How do you bind a surface that mixes opposite charges with nonpolar patches? This site on the bacterial UPF0102 protein F3059_09285 offers a helix bearing lysine, asparagine and glutamate, an acidic loop, and several hydrophobic side chains. A binder has to compensate the polar groups it covers for the water they lose.

Here is the target: MADHNELGEKGEEIALQHLEKNGFEILDTNWRFGKDEIDIIARKSDELIIVEVKTRINEYFGDPEEFVSTGKQKRLIKAANAYIEEKDLDLETRFDVIAIILNSKYQKINHIEEAFGPQW

Here is our starting nanobody: EVQLVESGGGLVQPGGSLRLSCAASGFTFSYYVMSWVRQAPGKGLEWIGRILLRTKTNYNPSLKSLVTISRDNSKNTLYLQMNSLRAEDTATYYCATDYGLFRFIGAMDYWGQGTTVTVSS

In silico complex, binder last:
Amino acid sequence: MADHNELGEKGEEIALQHLEKNGFEILDTNWRFGKDEIDIIARKSDELIIVEVKTRINEYFGDPEEFVSTGKQKRLIKAANAYIEEKDLDLETRFDVIAIILNSKYQKINHIEEAFGPQW
Amino acid sequence: EVQLVESGGGLVQPGGSLRLSCAASGFTFSYYVMSWVRQAPGKGLEWIGRILLRTKTNYNPSLKSLVTISRDNSKNTLYLQMNSLRAEDTATYYCATDYGLFRFIGAMDYWGQGTTVTVSS
Repeated sequence: MADHNELGEKGEEIALQHLEKNGFEILDTNWRFGKDEIDIIARKSDELIIVEVKTRINEYFGDPEEFVSTGKQKRLIKAANAYIEEKDLDLETRFDVIAIILNSKYQKINHIEEAFGPQW
Repeated sequence: EVQLVESGGGLVQPGGSLRLSCAASGFTFSYYVMSWVRQAPGKGLEWIGRILLRTKTNYNPSLKSLVTISRDNSKNTLYLQMNSLRAEDTATYYCATDYGLFRFIGAMDYWGQGTTVTVSS
């Protein structure tokens, strides 16, 4: 059984492959702003997509709030604005969650597009 | 305790210019996107624009030619430069911390008390 670090690393690998297969351009991974980290930053159709990856061994995934707390959402928004300014981007920004179930029997990917945002 | 205090308002003649300041304290100013918003007497709130963490700005298209937003992170201060002022620019001007993103408006968390600008002969 994979430990916490190994499960998370495998989950991020699965998320990257999913994104590439579906036409997303990967711009950065594990990008840091202060104490905060963005798991995956991607681009598709003139949108900047900030991706949070959640990996679990069982099929329970709760409401979007359970994936990314309100406090985490605010920190990710701040980190995204830092990225936009650093790269001088002029793109609309979208926040997605990729929820992955990974165990000895199977792998399931649930890509929740536009999972949260400042006006939602 | 987060505090935002606007200053620099007052009476100005039509065609004049004015620079407003917003002094910030109680948080790490350089980590926050900041916005200016105004409210004319008897009207709703009107977003003026935002500045990201350093220099990148995003403006209300109807006001873009009249305003410039800047910040000095070493002084924890946000600025609004207004030029060619008209009577319709009479309003209370507020600064706010902005949790909005490029092309998304309305996610403002902490607000100042406002400073009043009157444009009149």

Each predicted gain or loss is a judgement from a computed structure, and neither structures nor outcomes are measured. We compare each candidate with the current lead, initially the starting design. Numbering is sequential along each chain, rather than by an antibody scheme.

## Candidate 1: V33Q and F102H

Together, V33Q and F102H give a large predicted loss. In the lead, Val33 in CDR1 rests against target Asn81, and Phe102 in CDR3 covers target Asp90 and Leu91. Polar replacements may suit this packing poorly, but the variant has no reliable modelled placement to check.

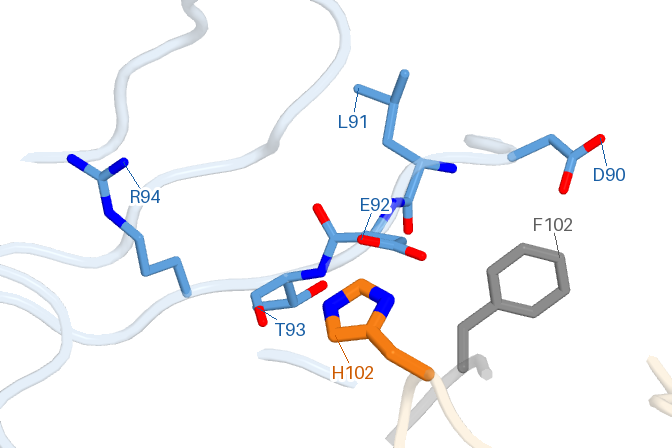
F102H overlaid on the earlier pose, with the old side chain gray, the new one orange and target residues Asp90 to Arg94 blue. These views use one predicted model apiece and draw its polar contacts as dashes; the description keeps to bonds found in a majority of the models.

## Candidate 2: V33E and Y99F

V33E with Y99F also brings a large predicted loss. One puts a charge beside target Asn81, and the other removes the hydroxyl from a CDR3 tyrosine lying against target Lys74 and Lys78. The resulting complex is too uncertain to interpret.

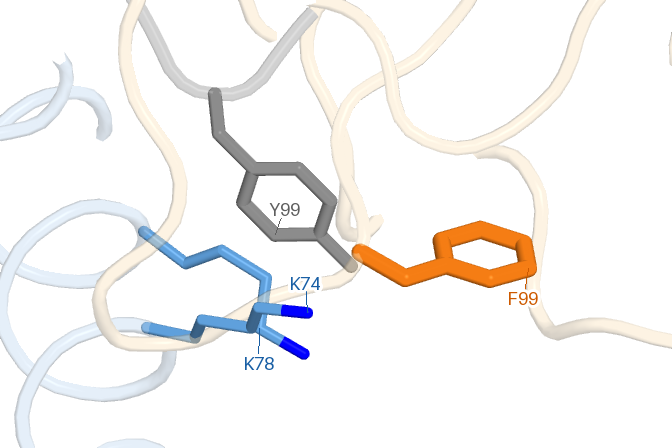
Y99F overlaid on the earlier pose, near target Lys74 and Lys78.

## Candidate 3: V33K and F102I

For V33K and F102I, the predicted loss is again large, with no dependable pose. Isoleucine removes the ring over target Asp90 and Leu91. Larger polar residues may fit badly at binder position 33, although each has come with a second change.

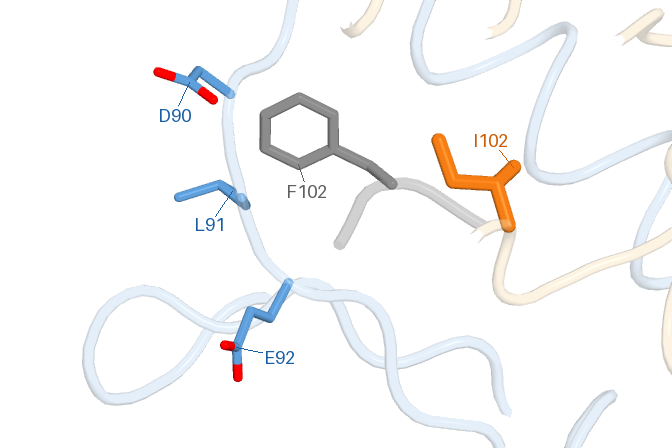
F102I overlaid on the earlier pose, near target Asp90, Leu91 and Glu92.

## Candidate 4: L101Q and A107F

Two CDR3 substitutions, L101Q and A107F, produce a steep predicted loss. Binder Leu101 nestles among target Ile77, Thr93, Phe95 and Pro118, and binder Ala107 touches that same proline. The new contacts are uncertain, but an amide may suit this mostly nonpolar patch poorly, and the added ring may crowd it.

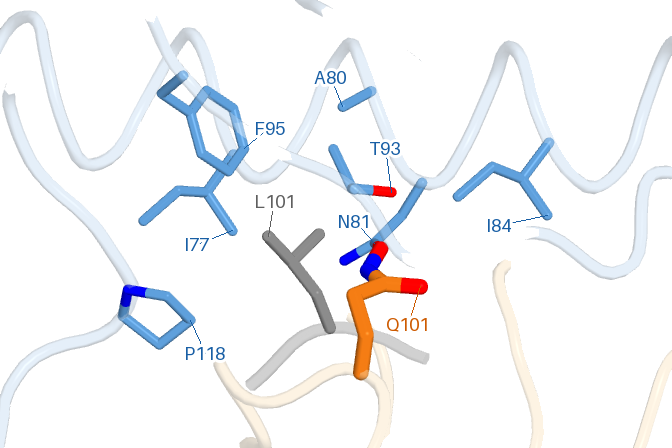
L101Q among target residues including Ile77, Thr93, Phe95 and Pro118.

## Candidate 5: Y31S and L101Y

Pairing Y31S with L101Y means another large predicted loss. Serine removes the CDR1 ring that meets target Phe33, while tyrosine may be too bulky for the leucine's patch. Without a trustworthy pose, both explanations remain inferences.

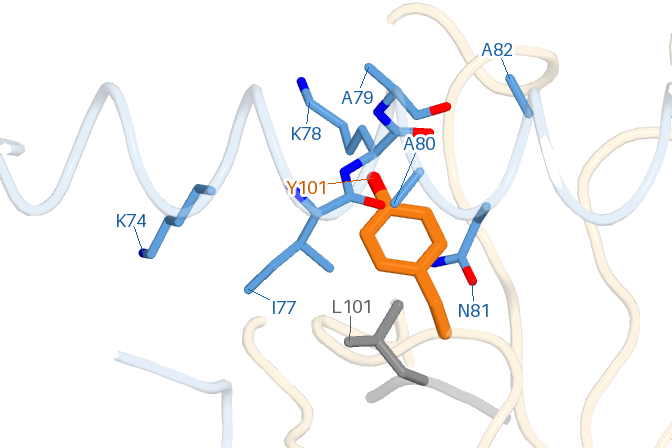
L101Y overlaid on the earlier pose, near target Ile77, Lys78 and Asn81.

## Candidate 6: T55N and F104S

T55N and F104S lead to a heavy predicted loss and an uncertain placement. Thr55 in CDR2 makes a backbone hydrogen bond with target Glu85, which asparagine could in principle keep. Serine, however, probably cannot replace the CDR3 ring spread across target Pro118, Gln119 and Trp120.

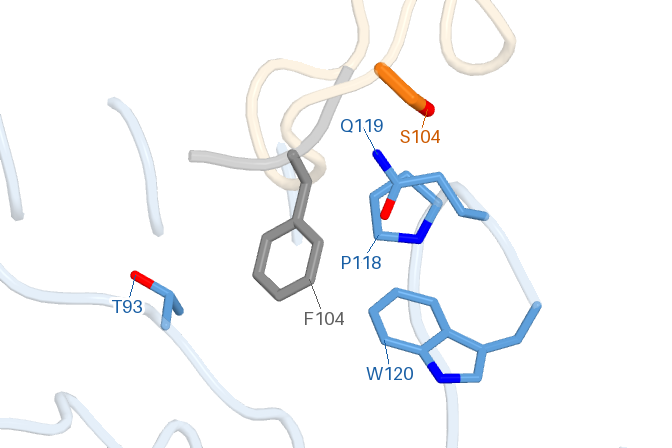
F104S overlaid on the earlier pose, near target Pro118, Gln119 and Trp120.

## Candidate 7: V33H and R103D

With V33H and R103D, we see a large predicted loss. Arg103 in the lead's CDR3 forms salt bridges with target Asp90 and Glu92, so aspartate could turn attraction into repulsion. Histidine may also crowd target Asn81, though no clear pose emerges.

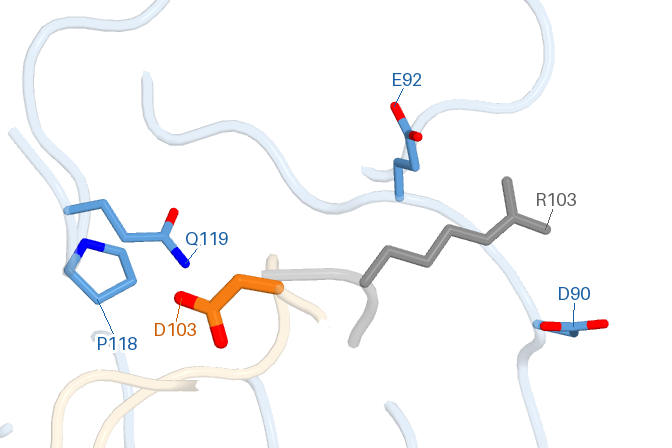
R103D overlaid on the earlier pose, near target Asp90 and Glu92.

## Candidate 8: K56E and G106S

K56E plus G106S yields a sharp predicted loss. Lys56 in CDR2 lies along target Ile84 and Glu85, pairs with Asp88 and hydrogen-bonds to the Leu89 backbone, whereas Gly106 in CDR3 has no lasting contact. Charge reversal is the likelier cause, but the new geometry is unresolved, and glycine may matter for loop shape.

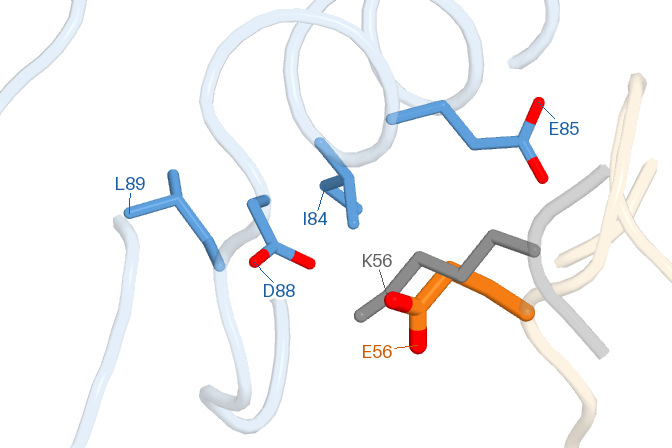
K56E beside target Ile84, Glu85, Asp88 and Leu89.

## Candidate 9: Y31D and D109N

Together, Y31D and D109N give a large predicted gain, and both carry forward into the current lead. Binder position 31 trades packing against target Phe33 for a salt bridge with Lys78, while position 109 in CDR3 gives up its bridge to target Lys74.

Elsewhere, CDR2 adds contacts with target Asn81, Ile84 and Asp88, and binder Leu101 leaves target Pro118. The new charge pair may seat the nanobody better along the helix, but we cannot credit either substitution alone.

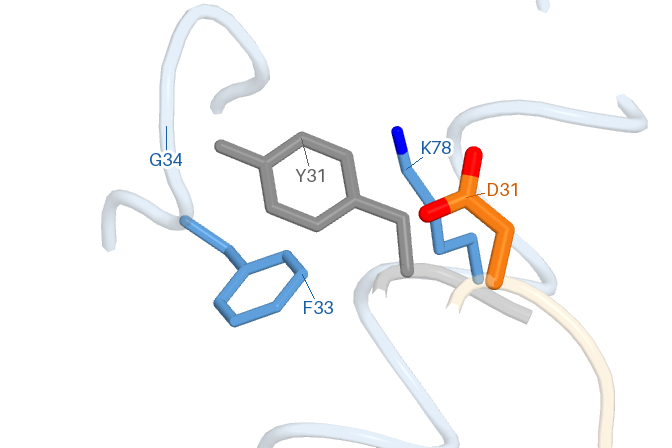
Y31D beside target Phe33, Gly34 and Lys78.

## Candidate 10: F29I and Y99F

F29I with Y99F incurs a large predicted loss. In the lead, Tyr99 now touches target Ile77 and Pro118 and makes a backbone hydrogen bond with Asn81. Phe29 in CDR1 has no steady target contact but may support its loop. With the variant's placement uncertain, contacts do not explain this result.

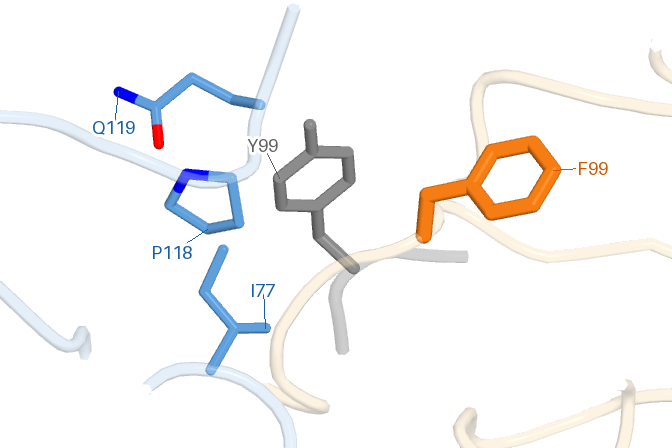
Y99F beside target Ile77, Pro118 and Gln119.

## Candidate 11: L52F and L53F

The CDR2 substitutions L52F and L53F bring a predicted gain, and both join the current lead. Binder Phe52 keeps target Ile84 and Glu85 and adds Asn81. Binder Phe53 exchanges target Phe33 for Lys78, retaining Asn81, Ala82 and its backbone bond with Glu85.

Meanwhile, binder Leu101 regains target Pro118 and stops packing against Ala80 and Asn81. The broad rings plausibly cover the helix better than leucines do, though their separate contributions are unknown.

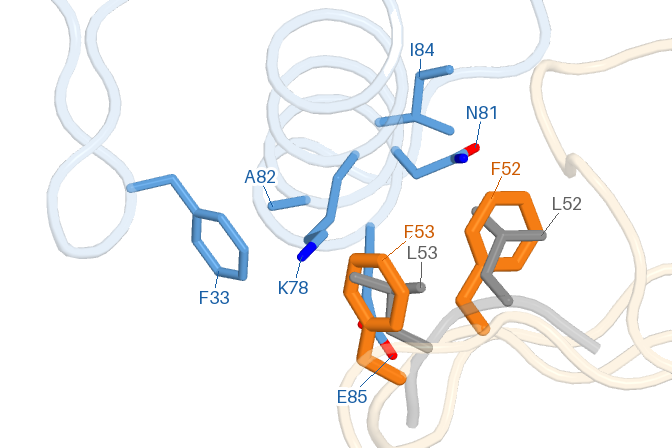
L52F and L53F near target Lys78, Asn81, Ala82, Ile84 and Glu85.

## Candidate 12: D31Q and K56R

For D31Q and K56R, the predicted loss is large and the pose unreliable. Glutamine lacks the charge that pairs with target Lys78. Arginine stays positive, but its wider tip may not fit where the lead's lysine now bridges target Asp88 and Asp90.

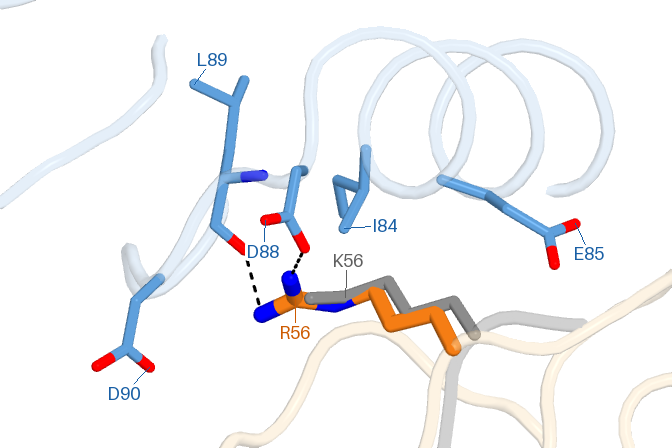
K56R near target Asp88, Leu89 and Asp90.

## Candidate 13: F102L and R103I

F102L and R103I result in a predicted loss. Where phenylalanine covers target Asp90 and Leu91, leucine only grazes Glu92 and Thr93. Isoleucine forfeits the salt bridge to target Glu92 and finds no steady partner. Both changes plausibly loosen this stretch of CDR3.

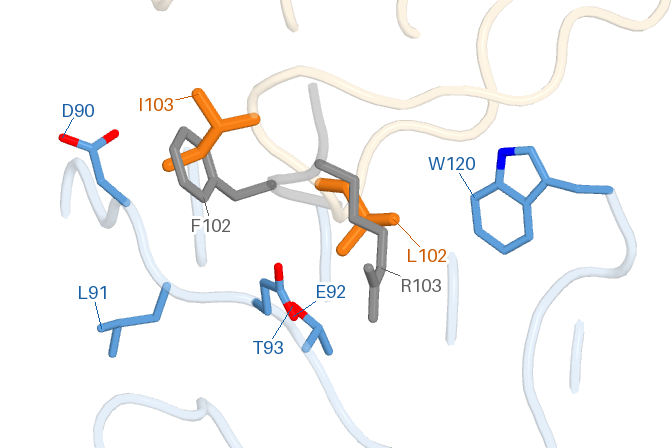
F102L and R103I near target Asp90, Leu91, Glu92 and Thr93.

## Candidate 14: K56V and R103Y

Combining K56V with R103Y causes a major predicted loss. Both remove positive charges facing the target's acidic stretch of Asp88, Asp90 and Glu92, which may explain why no convincing complex forms in the model.

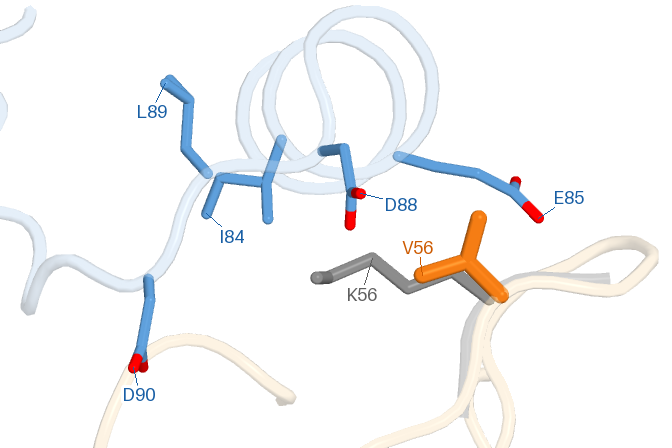
K56V near target Glu85, Asp88 and Asp90.

## Candidate 15: D31Q and K56N

D31Q returns alongside K56N, with a large predicted loss and no settled pose. Neutral amides can hydrogen-bond, but they cannot reproduce the lead's salt bridges to target Lys78, Asp88 and Asp90, a likely source of the cost.

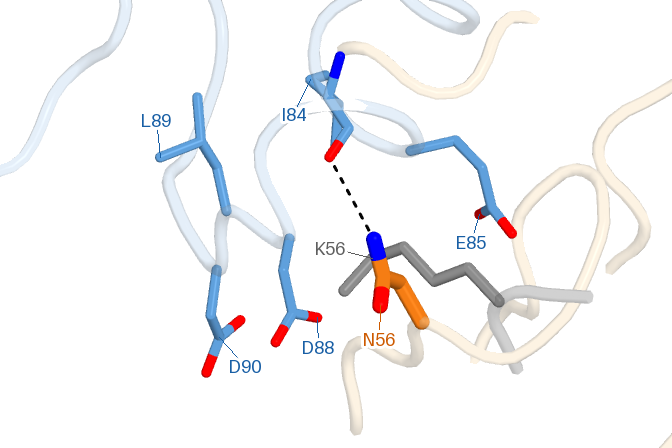
K56N near target Asp88, Leu89 and Asp90.

## Candidate 16: F52H and R54Y

F52H and R54Y show a large predicted loss. In CDR2, His52 still touches target Ile84 and Glu85 but loses Asn81, while Tyr54 keeps the backbone bond with target Glu85 and adds packing there. Such modest shifts hardly explain the outcome, although losing a positive charge near glutamate may contribute.

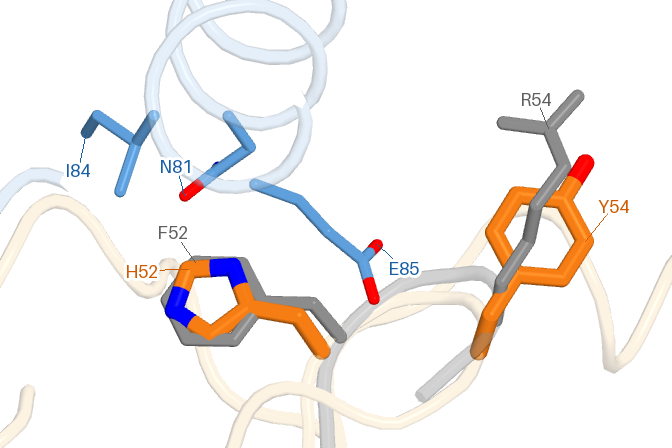
F52H and R54Y beside target Asn81, Ile84 and Glu85.

## Candidate 17: R54G and N58M

R54G with N58M gives a large predicted loss. Binder Gly54 preserves the backbone bond with target Glu85, and Met58, also in CDR2, loses only a faint contact with target Asp90. The contacts leave this unexplained, though lost charge or extra flexibility could matter.

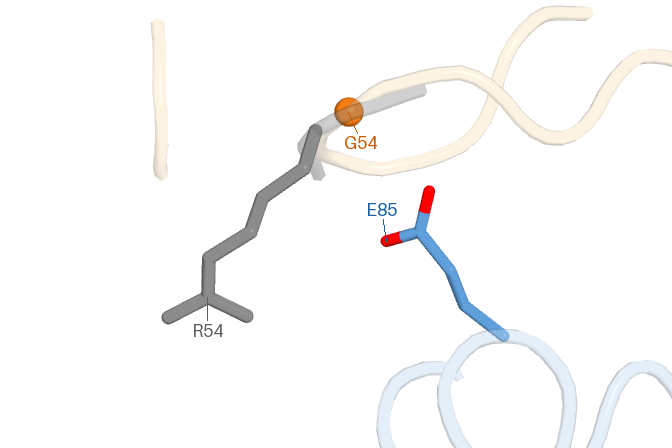
R54G beside target Glu85.

## What this target wants

The best-ranked design is candidate 11, carrying Y31D, L52F, L53F and D109N, with a large predicted gain over the start.

Here is its sequence: EVQLVESGGGLVQPGGSLRLSCAASGFTFSDYVMSWVRQAPGKGLEWIGRIFFRTKTNYNPSLKSLVTISRDNSKNTLYLQMNSLRAEDTATYYCATDYGLFRFIGAMNYWGQGTTVTVSS

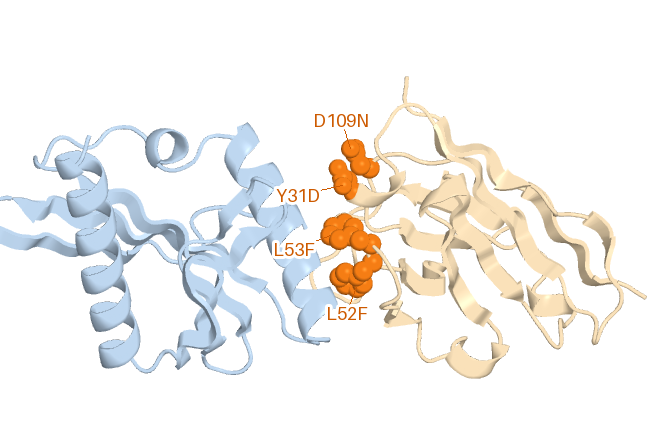
The whole final complex, with the target pale blue, the binder pale orange and the substituted side chains as orange spheres.

The predictions favor charges matched locally: binder Asp31 facing target Lys78, binder Lys56 facing target Asp88 and Asp90, and binder Arg103 facing target Glu92. Along the helix, they favor aromatic rings at binder positions 52 and 53, with backbone hydrogen bonds from CDR2 to target Glu85 and from CDR3 to target Asn81. They also favor keeping the binder's compact Val33, its Leu101 in the nonpolar patch and its Phe102 over the acidic loop, along with Arg54 and Tyr99.

They disfavor neutralizing or reversing those matched charges, replacing binder Lys56 even with arginine, and putting polar groups where nonpolar ones pack. Because every candidate changes two positions, each single-residue preference remains an inference.